The starting design is a 67-residue minibinder directed at a reactive intermediate/imine deaminase from Cytophagales.

Target sequence: MKRILFTLFACSLALAGYAQTSSTPPATPPYTDAVEASGLLFVSGQIGRLNGQLVTDSFEAEAHQVMKNVEQILKKRGLSCNDLVNVTIYLTDMRNYGKINDVYRTYFTGQKPLPARVCVAVKELPFNANVEIAGVAAMAK

Starting binder sequence: GEVTLSELVKAMIEAAKAIREAGEGTEELRAEFEALREEMGENMDDPEKRAELFEAFQEIVDRVAAQ

Co-folded model of the target and the binder:
């Protein structure tokens, strides 16, 4: 479903040639998907959204989408989940600990050590997500 | 019927578990598993592709069991 409300604001911005104030809608969130520093890639927390919508079929399907989103960020830099060295998992219900582990394991197929990891429960996550994962990868090259 | 996303992800989990529990000598199956998992994120909207992937994951489980 597309909305044209931003088009109306874009029209008012087009008039800004002599009334230059920023009524520009926020174009991007206040973070990037990954930041490279000192040979490490810091991956922003990912939730299980696909094409702007949360995957809600099951916890496992949501968790799979989270891991896929992490993997896609890594792939843009020529990395895989096997390059992760640190992972933080946020759950809203620790009863999903076994299910997140089942999905998580499917993304680690190499001979490298599994990442250092913490998994904690939080009260809420954005967009009513049930899981969020952030990570740090070693770029090695 | 049509394979749901939830059913496909469960099949993926079961295939990964089967390979892991079989231990050594599963390098070819691991490569096949990785290729199938890579395809999932690209084809989740296509019910024919979901069914194809579901059957492929089940075939991995069957091949491990036959070993």
């Amino acid at each position: 479903m597309k909305r044209i409300l931003f088009t109306l604001f874009a029209c008012s911005l087009a008039l800004a040639g002599y009334a230059q104030t920023s009524s520009t809608p926020p174009a991007t969130p206040p973070y990037t998907d990954a930041v490279e520093a000192s040979g490490l890639l810091f991956v922003s927390g990912q939730i299980g959204r696909l094409n702007g919508q949360l995957v809600t079929d099951s916890f496992e399907a949501e968790a799979h989408q989270v891991m896929k989103n992490v993997e896609q960020i890594l792939k843009k830099r020529g990395l895989s989940c096997n390059d992760l060295v640190n992972v933080t998992i946020y759950l809203t219900d620790m009863r999903n600990y076994g299910k997140i582990n089942d999905v998580y394991r499917t993304y680690f197929t190499g001979q490298k050590p599994l990442p250092a990891r913490v998994c904690v429960a939080v009260k809420e996550l954005p967009f009513n997500a049930n899981v969020e994962i952030a990570g740090v990868a070693a770029m090695a090259k | 019927g049509e394979v749901t996303l939830s059913e496909l992800v469960k099949a993926m989990i079961e295939a990964a578990k089967a390979i892991r529990e079989a231990g050594e000598g599963t390098e070819e199956l691991r490569a096949e598993f990785e290729a199938l998992r890579e395809e999932m994120g690209e084809n989740m909207d296509d019910p024919e592709k979901r069914a194809e992937l579901f059957e492929a994951f089940q075939e991995i489980v069957d091949r491990v069991a036959a070993q």

All structures and effects described here come from a structure prediction model rather than from measurement, and real binding may differ.

Two binder helices lie against a largely helical surface of the target. On helix 1, L5, V9, M12, I13 and A16 cover a strip that includes target D57, E60, A61, H64, D102, V103 and T106. Binder S6 hydrogen-bonds to target S58, and binder R20 sits near the like-charged target R105.

On helix 2, F33 rests against target T106, M40 against H64, and E34 hydrogen-bonds to T109. Binder R37 forms a salt bridge with target E71, hydrogen-bonds to the T106 backbone and leans on Y107, close to the positive K68. Binder E38 makes a backbone hydrogen bond to target K68 and a salt bridge with K75, close to the negative E71.

Each round mutates the baseline, the best design so far, and is compared with it. Mutations always refer to the binder.

## Round 1: M40F

M40F is predicted to weaken binding. Phenylalanine lies against target H64 as methionine did, but the binder shifts. Helix 1 picks up contacts with target E60, D102 and R105, while binder L5 leaves D57 and A61 and S6 loses its hydrogen bond. The rigid ring may fit this space less well than a flexible chain.

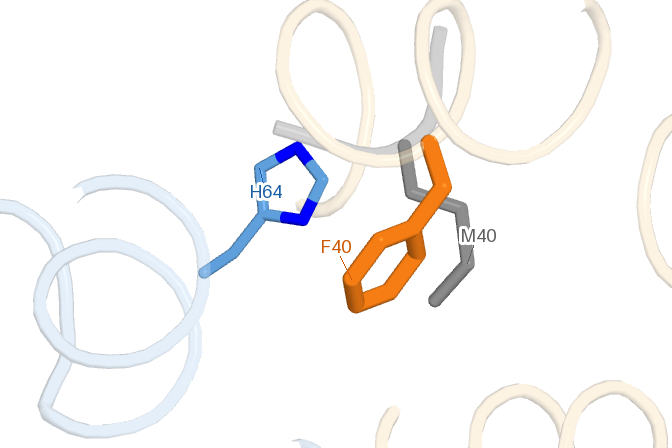
M40F beside target H64, with the old binder laid onto the new pose, the old side chain gray, the new one orange and the target blue. Dashes in these pictures mark polar contacts in a single prediction; the text goes by what most predictions agree on, which may be fewer bonds.

## Round 2: F33H and E34R

With F33H and E34R, predicted affinity falls sharply. On helix 2, the more polar histidine only grazes target T106, and arginine gives up the glutamate's hydrogen bond to target T109. Either loss could be responsible.

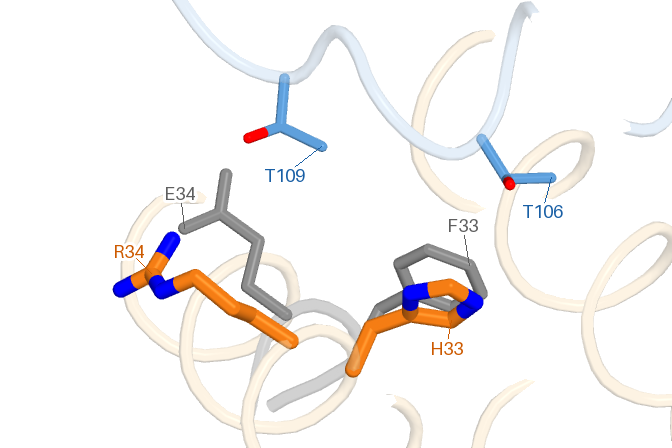
F33H and E34R with target T106 and T109.

## Round 3: R37W and M44V

R37W with M44V comes out far behind in the prediction, and the model cannot place the binder reliably. Tryptophan cannot reproduce the arginine's salt bridge to target E71. Loop residue M44 only brushed target H64, so position 37 is the likelier cause, though the two are not separated.

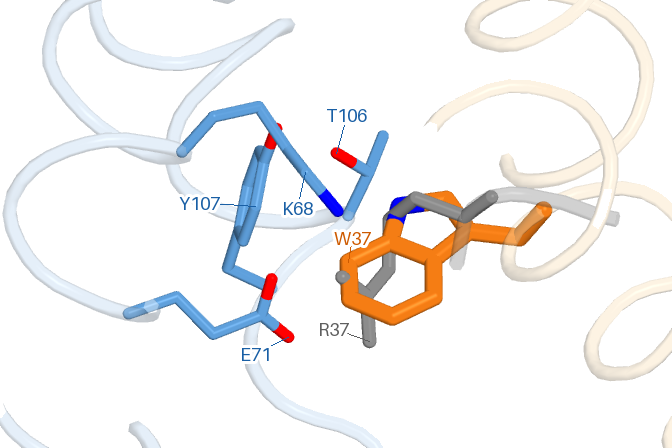
R37W with target K68, E71, T106 and Y107.

## Round 4: S6T and R37T

S6T and R37T together make the modelled interaction much weaker, again leaving the binder's position uncertain. S6T retains the hydroxyl that bonded to target S58 but adds a branch. Threonine at 37 is uncharged and probably too short to span the gap between target E71 and T106.

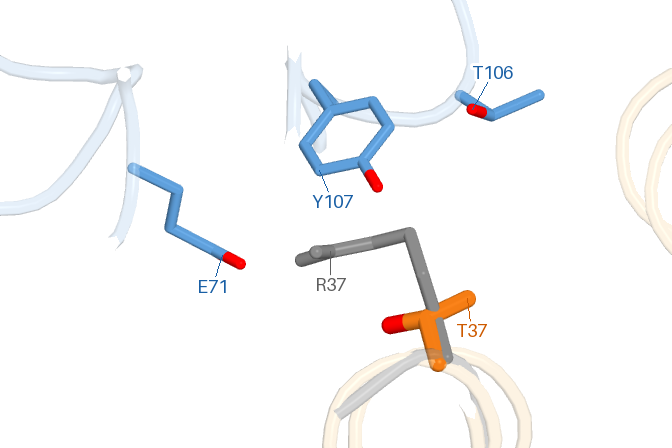
R37T with target E71, T106 and Y107, the variant laid onto the earlier design's pose.

## Round 5: S6A and A16N

S6A with A16N is predicted to strengthen binding. On helix 1, A6 trades the hydrogen bond to target S58 for contact with D57, while N16 stays against target T106. Binder E34 also loses its hydrogen bond to T109. Alanine favors helices, which may help, but the contacts do not explain the gain or show which mutation supplies it. Both enter the baseline.

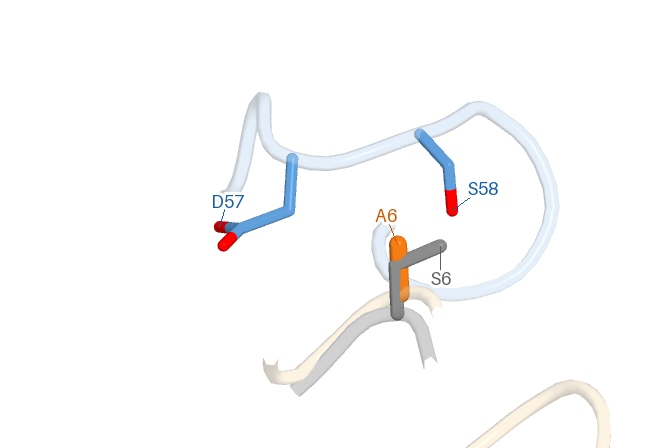
S6A with target D57 and S58.

## Round 6: R30Q and F33L

Predicted affinity falls with R30Q and F33L. Position 30 stays at the margin, glutamine skimming target F108 and T109 where arginine skimmed T109. Leucine at 33 has no lasting contact with the target, suggesting that it lacks the ring's reach toward T106.

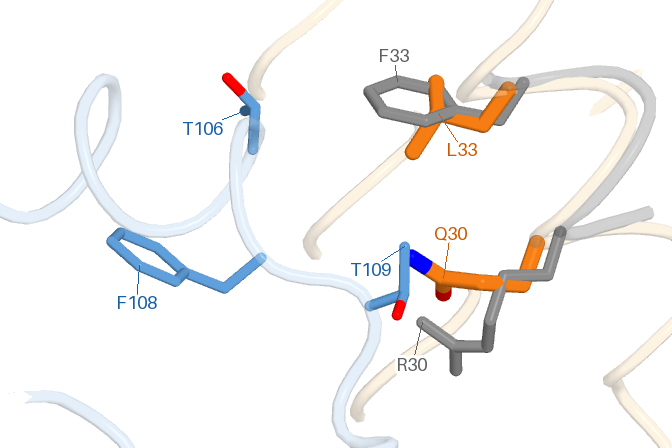
R30Q and F33L with target T106, F108 and T109.

## Round 7: N16Q and R37H

The combination of N16Q and R37H is predicted to be harmful. Q16 still lies against target T106. H37 hydrogen-bonds to both the backbone and side chain of T106 and keeps touching Y107, and binder M44 settles against H64. However, the salt bridge to target E71 is gone, a plausible cost of a shorter, mostly neutral side chain.

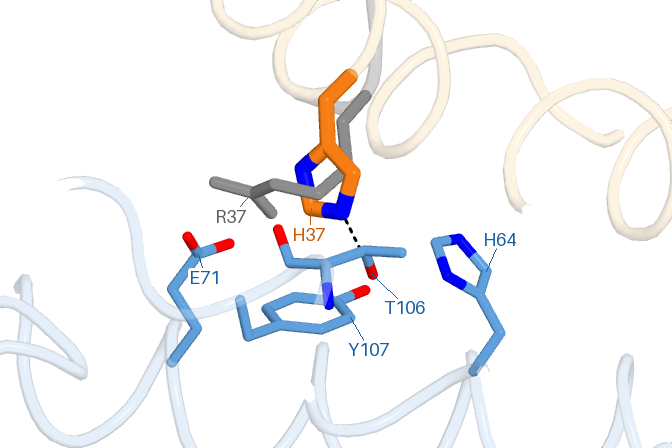
R37H with target H64, E71, T106 and Y107.

## Round 8: E38V

E38V makes the modelled interaction weaker. Valine loses the salt bridge to target K75 and the backbone hydrogen bond to K68, and finds no stable contact of its own. Binder E34 also leaves T109 and nears the like-charged E71. The glutamate at 38 appears worth keeping despite its own proximity to E71.

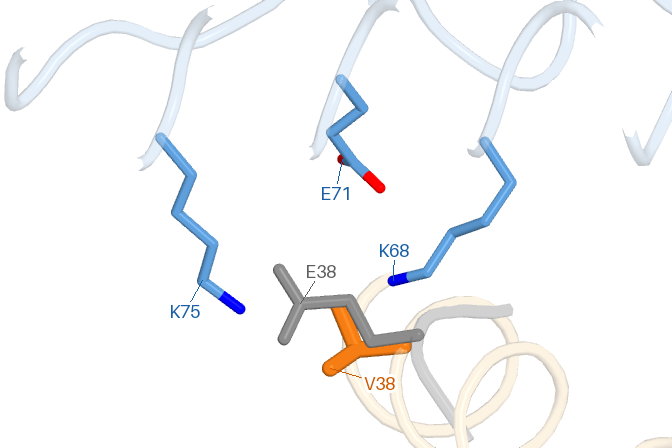
E38V with target K68, E71 and K75.

## Round 9: A6I

A6I is predicted to weaken binding greatly. Isoleucine meets target S58 instead of D57, and further along helix 1, V9 loses target H64 and I13 loses E60. A bulky, branched side chain here probably pries the helix away from the surface.

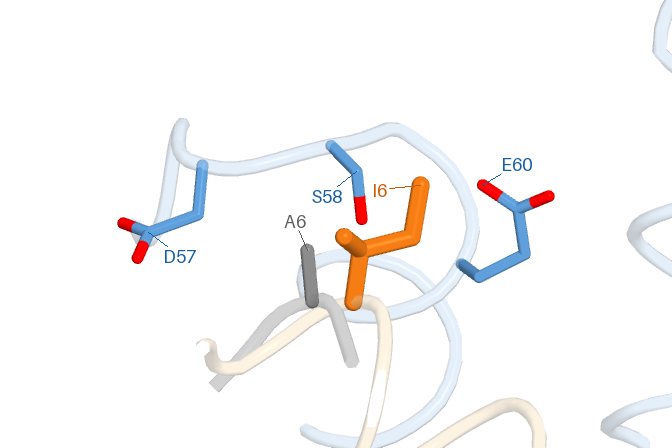
A6I with target D57, S58 and E60.

## Round 10: I13K and R20V

I13K and R20V cause a steep fall in predicted affinity, and no dependable binding arrangement emerges. I13 had nestled among target E60, D102 and V103. Lysine might seem suited to those acids, but it may sacrifice a close nonpolar fit. Any relief from removing R20's charge near target R105 is not enough to rescue the pair.

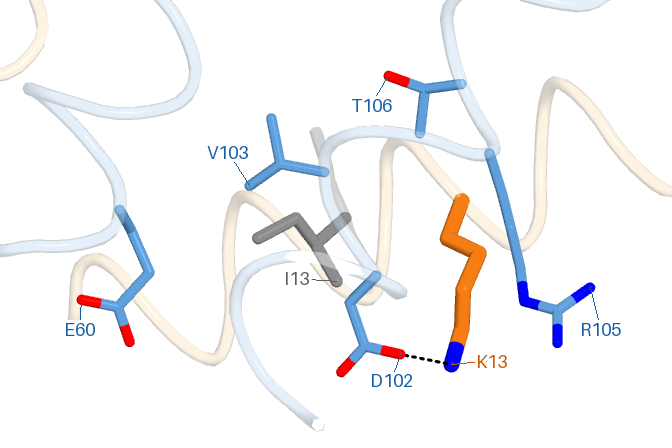
I13K with target E60, D102, V103, R105 and T106.

## Round 11: M12L and F33I

M12L with F33I lands far behind the baseline in the prediction. L12 keeps target T106 but loses H64, while I33 no longer holds contact with the target. As in round 6, a smaller aliphatic residue seems a poor substitute for the ring at 33, although M12L may share the cost.

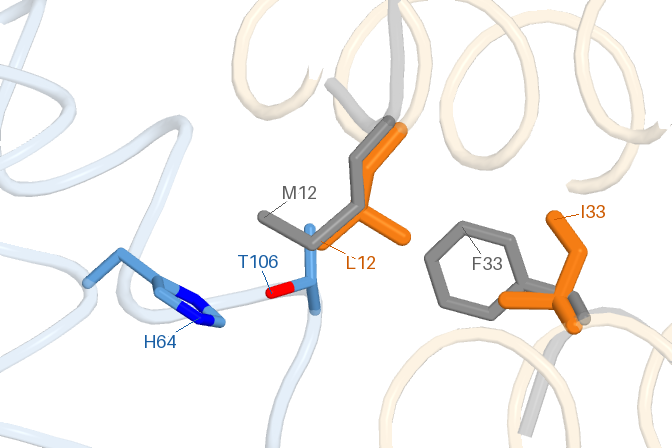
M12L and F33I with target H64 and T106.

## Round 12: G41D

G41D is predicted to be helpful. Glycine on helix 2 scarcely reached target K68. Aspartate lies against that lysine, makes a backbone hydrogen bond to it, and hydrogen-bonds to target H64 and Y107. Binder M44 also closes onto H64. Filling this polar gap apparently outweighs placing a negative charge near target E71, and G41D joins the baseline.

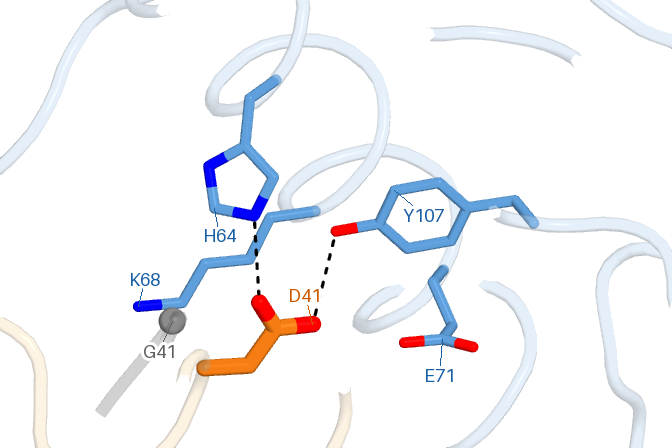
G41D with target H64, K68, E71 and Y107.

## Round 13: D45E

D45E leaves predicted affinity essentially unchanged. Aspartate in this binder loop only grazed target L50, whereas the longer glutamate rests on it and hydrogen-bonds to target N51. Such contacts at the rim may add little, and the baseline keeps D45.

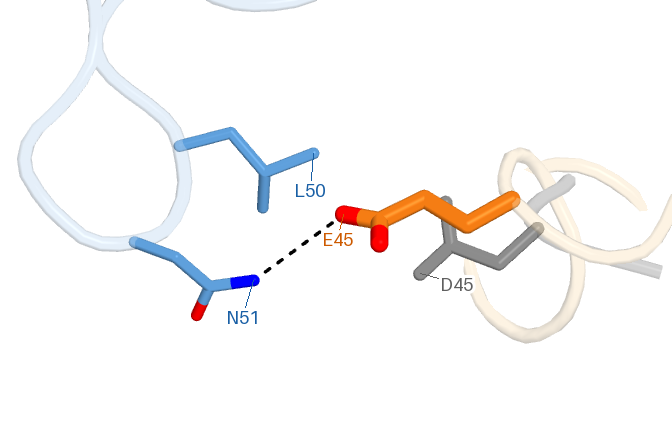
D45E with target L50 and N51.

## Round 14: D41N and M44Q

With D41N and M44Q, the modelled interaction gets stronger. N41 preserves the contacts with target H64, K68 and Y107, and its neutral amide replaces repulsion from E71 with a hydrogen bond. In the loop, Q44 hydrogen-bonds to target H64 and Q65, where methionine simply lay against H64.

Binder E34 regains its bond to T109, while L5, V9 and M12 lose touch with target D57, A61 and H64, respectively. Both amides seem suited to this polar patch, but their contributions cannot be separated. Both are carried forward.

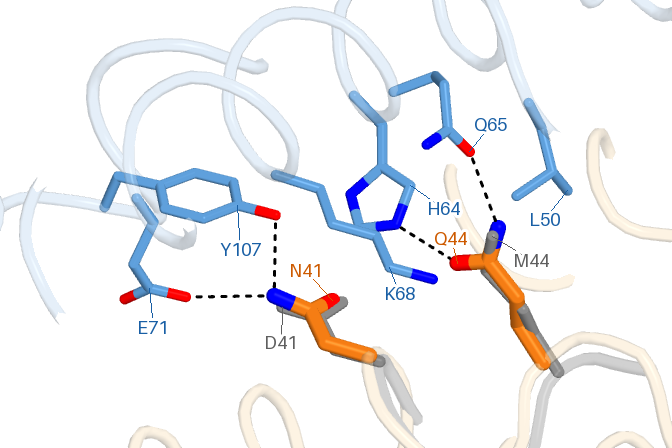
D41N and M44Q with target L50, H64, Q65, K68, E71 and Y107.

## Round 15: R37L

R37L on its own is predicted to be very harmful. Leucine still touches target Y107, but loses the salt bridge to E71 and the hold on T106, including the backbone hydrogen bond. Nearby, binder N41 loses its bond to H64. Nonpolar contact apparently cannot replace the arginine's charge and reach.

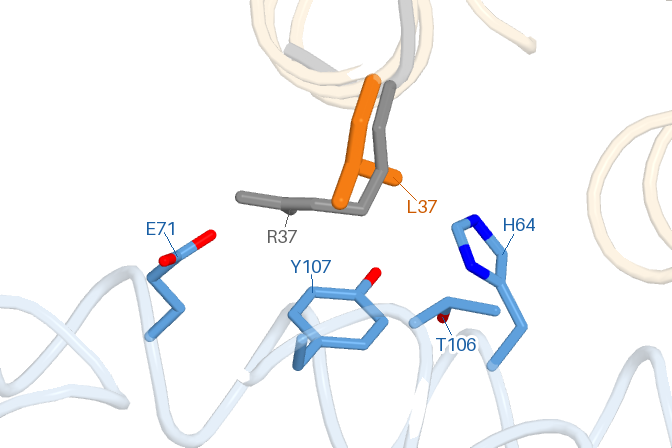
R37L with target H64, E71, T106 and Y107.

## Round 16: M12Y and R37L

Combining M12Y with R37L lowers predicted affinity drastically, and the model settles on no clear placement. Tyrosine may crowd target T106, which methionine touched. Since R37L is so costly by itself, little can be concluded about M12Y.

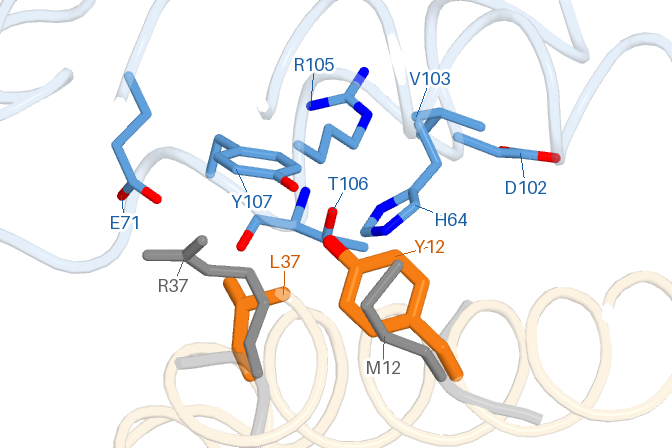
M12Y and R37L with target H64, E71, D102, V103, R105, T106 and Y107, the variant laid onto the earlier design's pose.

## Round 17: L5N and R37L

L5N with R37L also comes out far behind in the prediction. On helix 1, N5 swaps leucine's contact with target A61 for a hydrogen bond to D57. L37 again retains only Y107, and binder Q44 loses its bond to H64. The new hydrogen bond does not make up for the missing arginine.

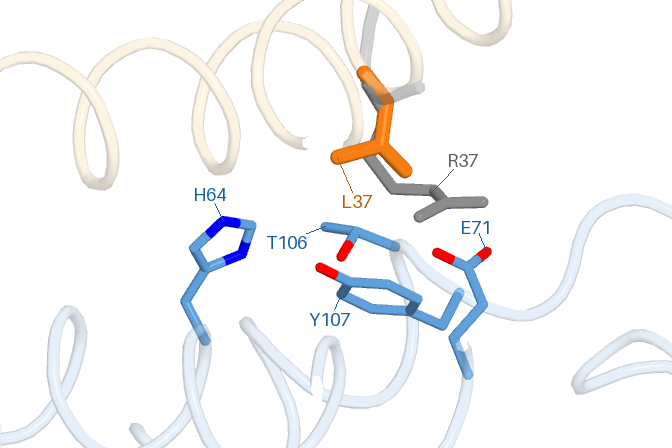
R37L with target H64, E71, T106 and Y107.

## Round 18: M40I

M40I is predicted to weaken binding substantially. Isoleucine still meets target H64, and helix 1 recovers the contacts lost in round 14. However, binder N41 loses its hydrogen bonds to target K68 and E71, and R37 no longer rests on T106. Together with M40F, this suggests that a flexible, unbranched side chain lets the neighboring residues seat properly.

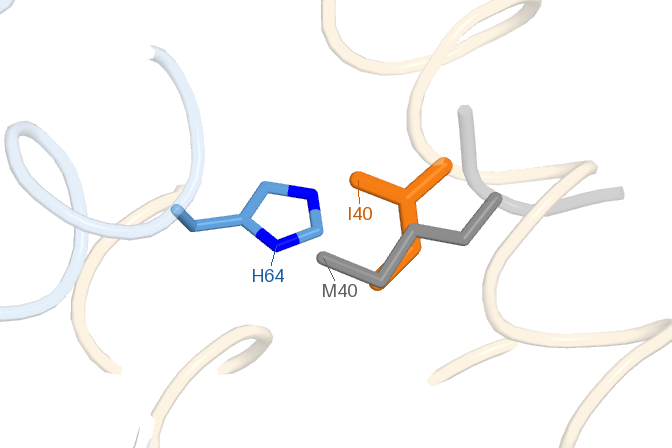
M40I beside target H64.

## Round 19: E34Q

E34Q is predicted to be harmless but brings no clear gain. Glutamine exchanges the hydrogen bond to target T109 for one to the T106 backbone, while still touching T109. The negative charge seems dispensable here, and the baseline retains E34.

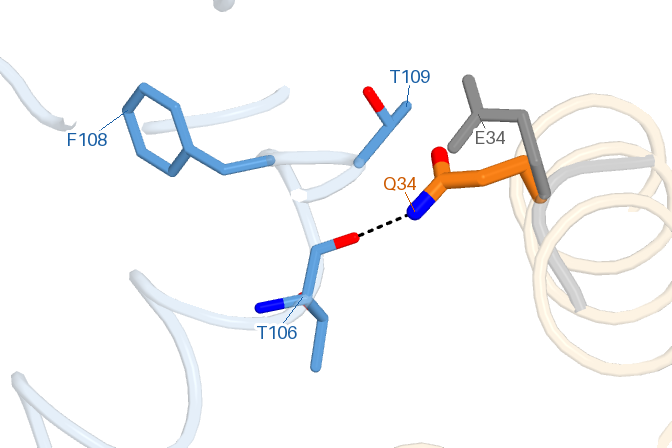
E34Q with target T106, F108 and T109.

## The final design

The best design overall is that of round 14. It differs from the start by S6A, A16N, G41N and M44Q, and comes out far ahead of it in the prediction, with a confidently modelled interface.

Final binder sequence: GEVTLAELVKAMIEANKAIREAGEGTEELRAEFEALREEMNENQDDPEKRAELFEAFQEIVDRVAAQ

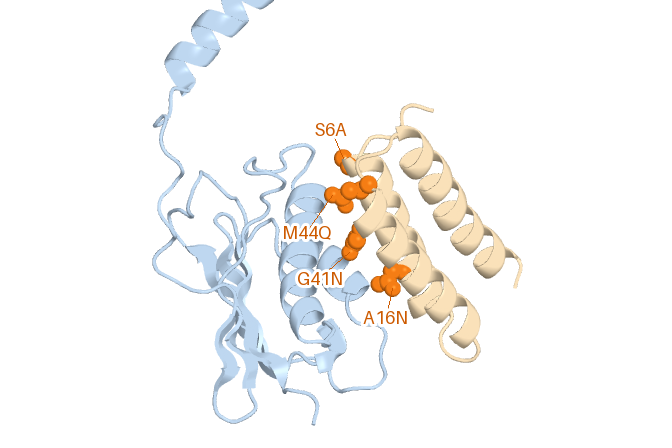
The final complex, with the target pale blue, the binder pale orange and the side chains that differ from the start as orange spheres.

## What the target wants from a binder

The predictions favor a polar network on helix 2, built around target H64, K68, E71, T106 and Y107. Arginine at binder position 37 links E71 to the T106 backbone, and every variant lacking it falls behind. Position 41 favors a short hydrogen-bonding side chain over glycine, with the best result coming from asparagine paired with glutamine at 44. Methionine at 40 and glutamate at 38 are preferred to the replacements tried. Phenylalanine at 33 appears to suit T106, although it was only changed alongside other residues.

On helix 1, the favored design keeps position 6 small and lays nonpolar L5, V9, M12 and I13 along the surface running from target A61 and E60 to V103 and T106. Binder N16 also touches T106, and K17 forms a salt bridge with target D102. The peripheral positions 34 and 45 tolerate conservative changes without clear benefit.

The predictions argue against replacing R37, adding bulk at 6, putting a ring or branch at 40, or making 38 nonpolar. Less firmly, they disfavor a smaller residue at 33 or a charge at 13.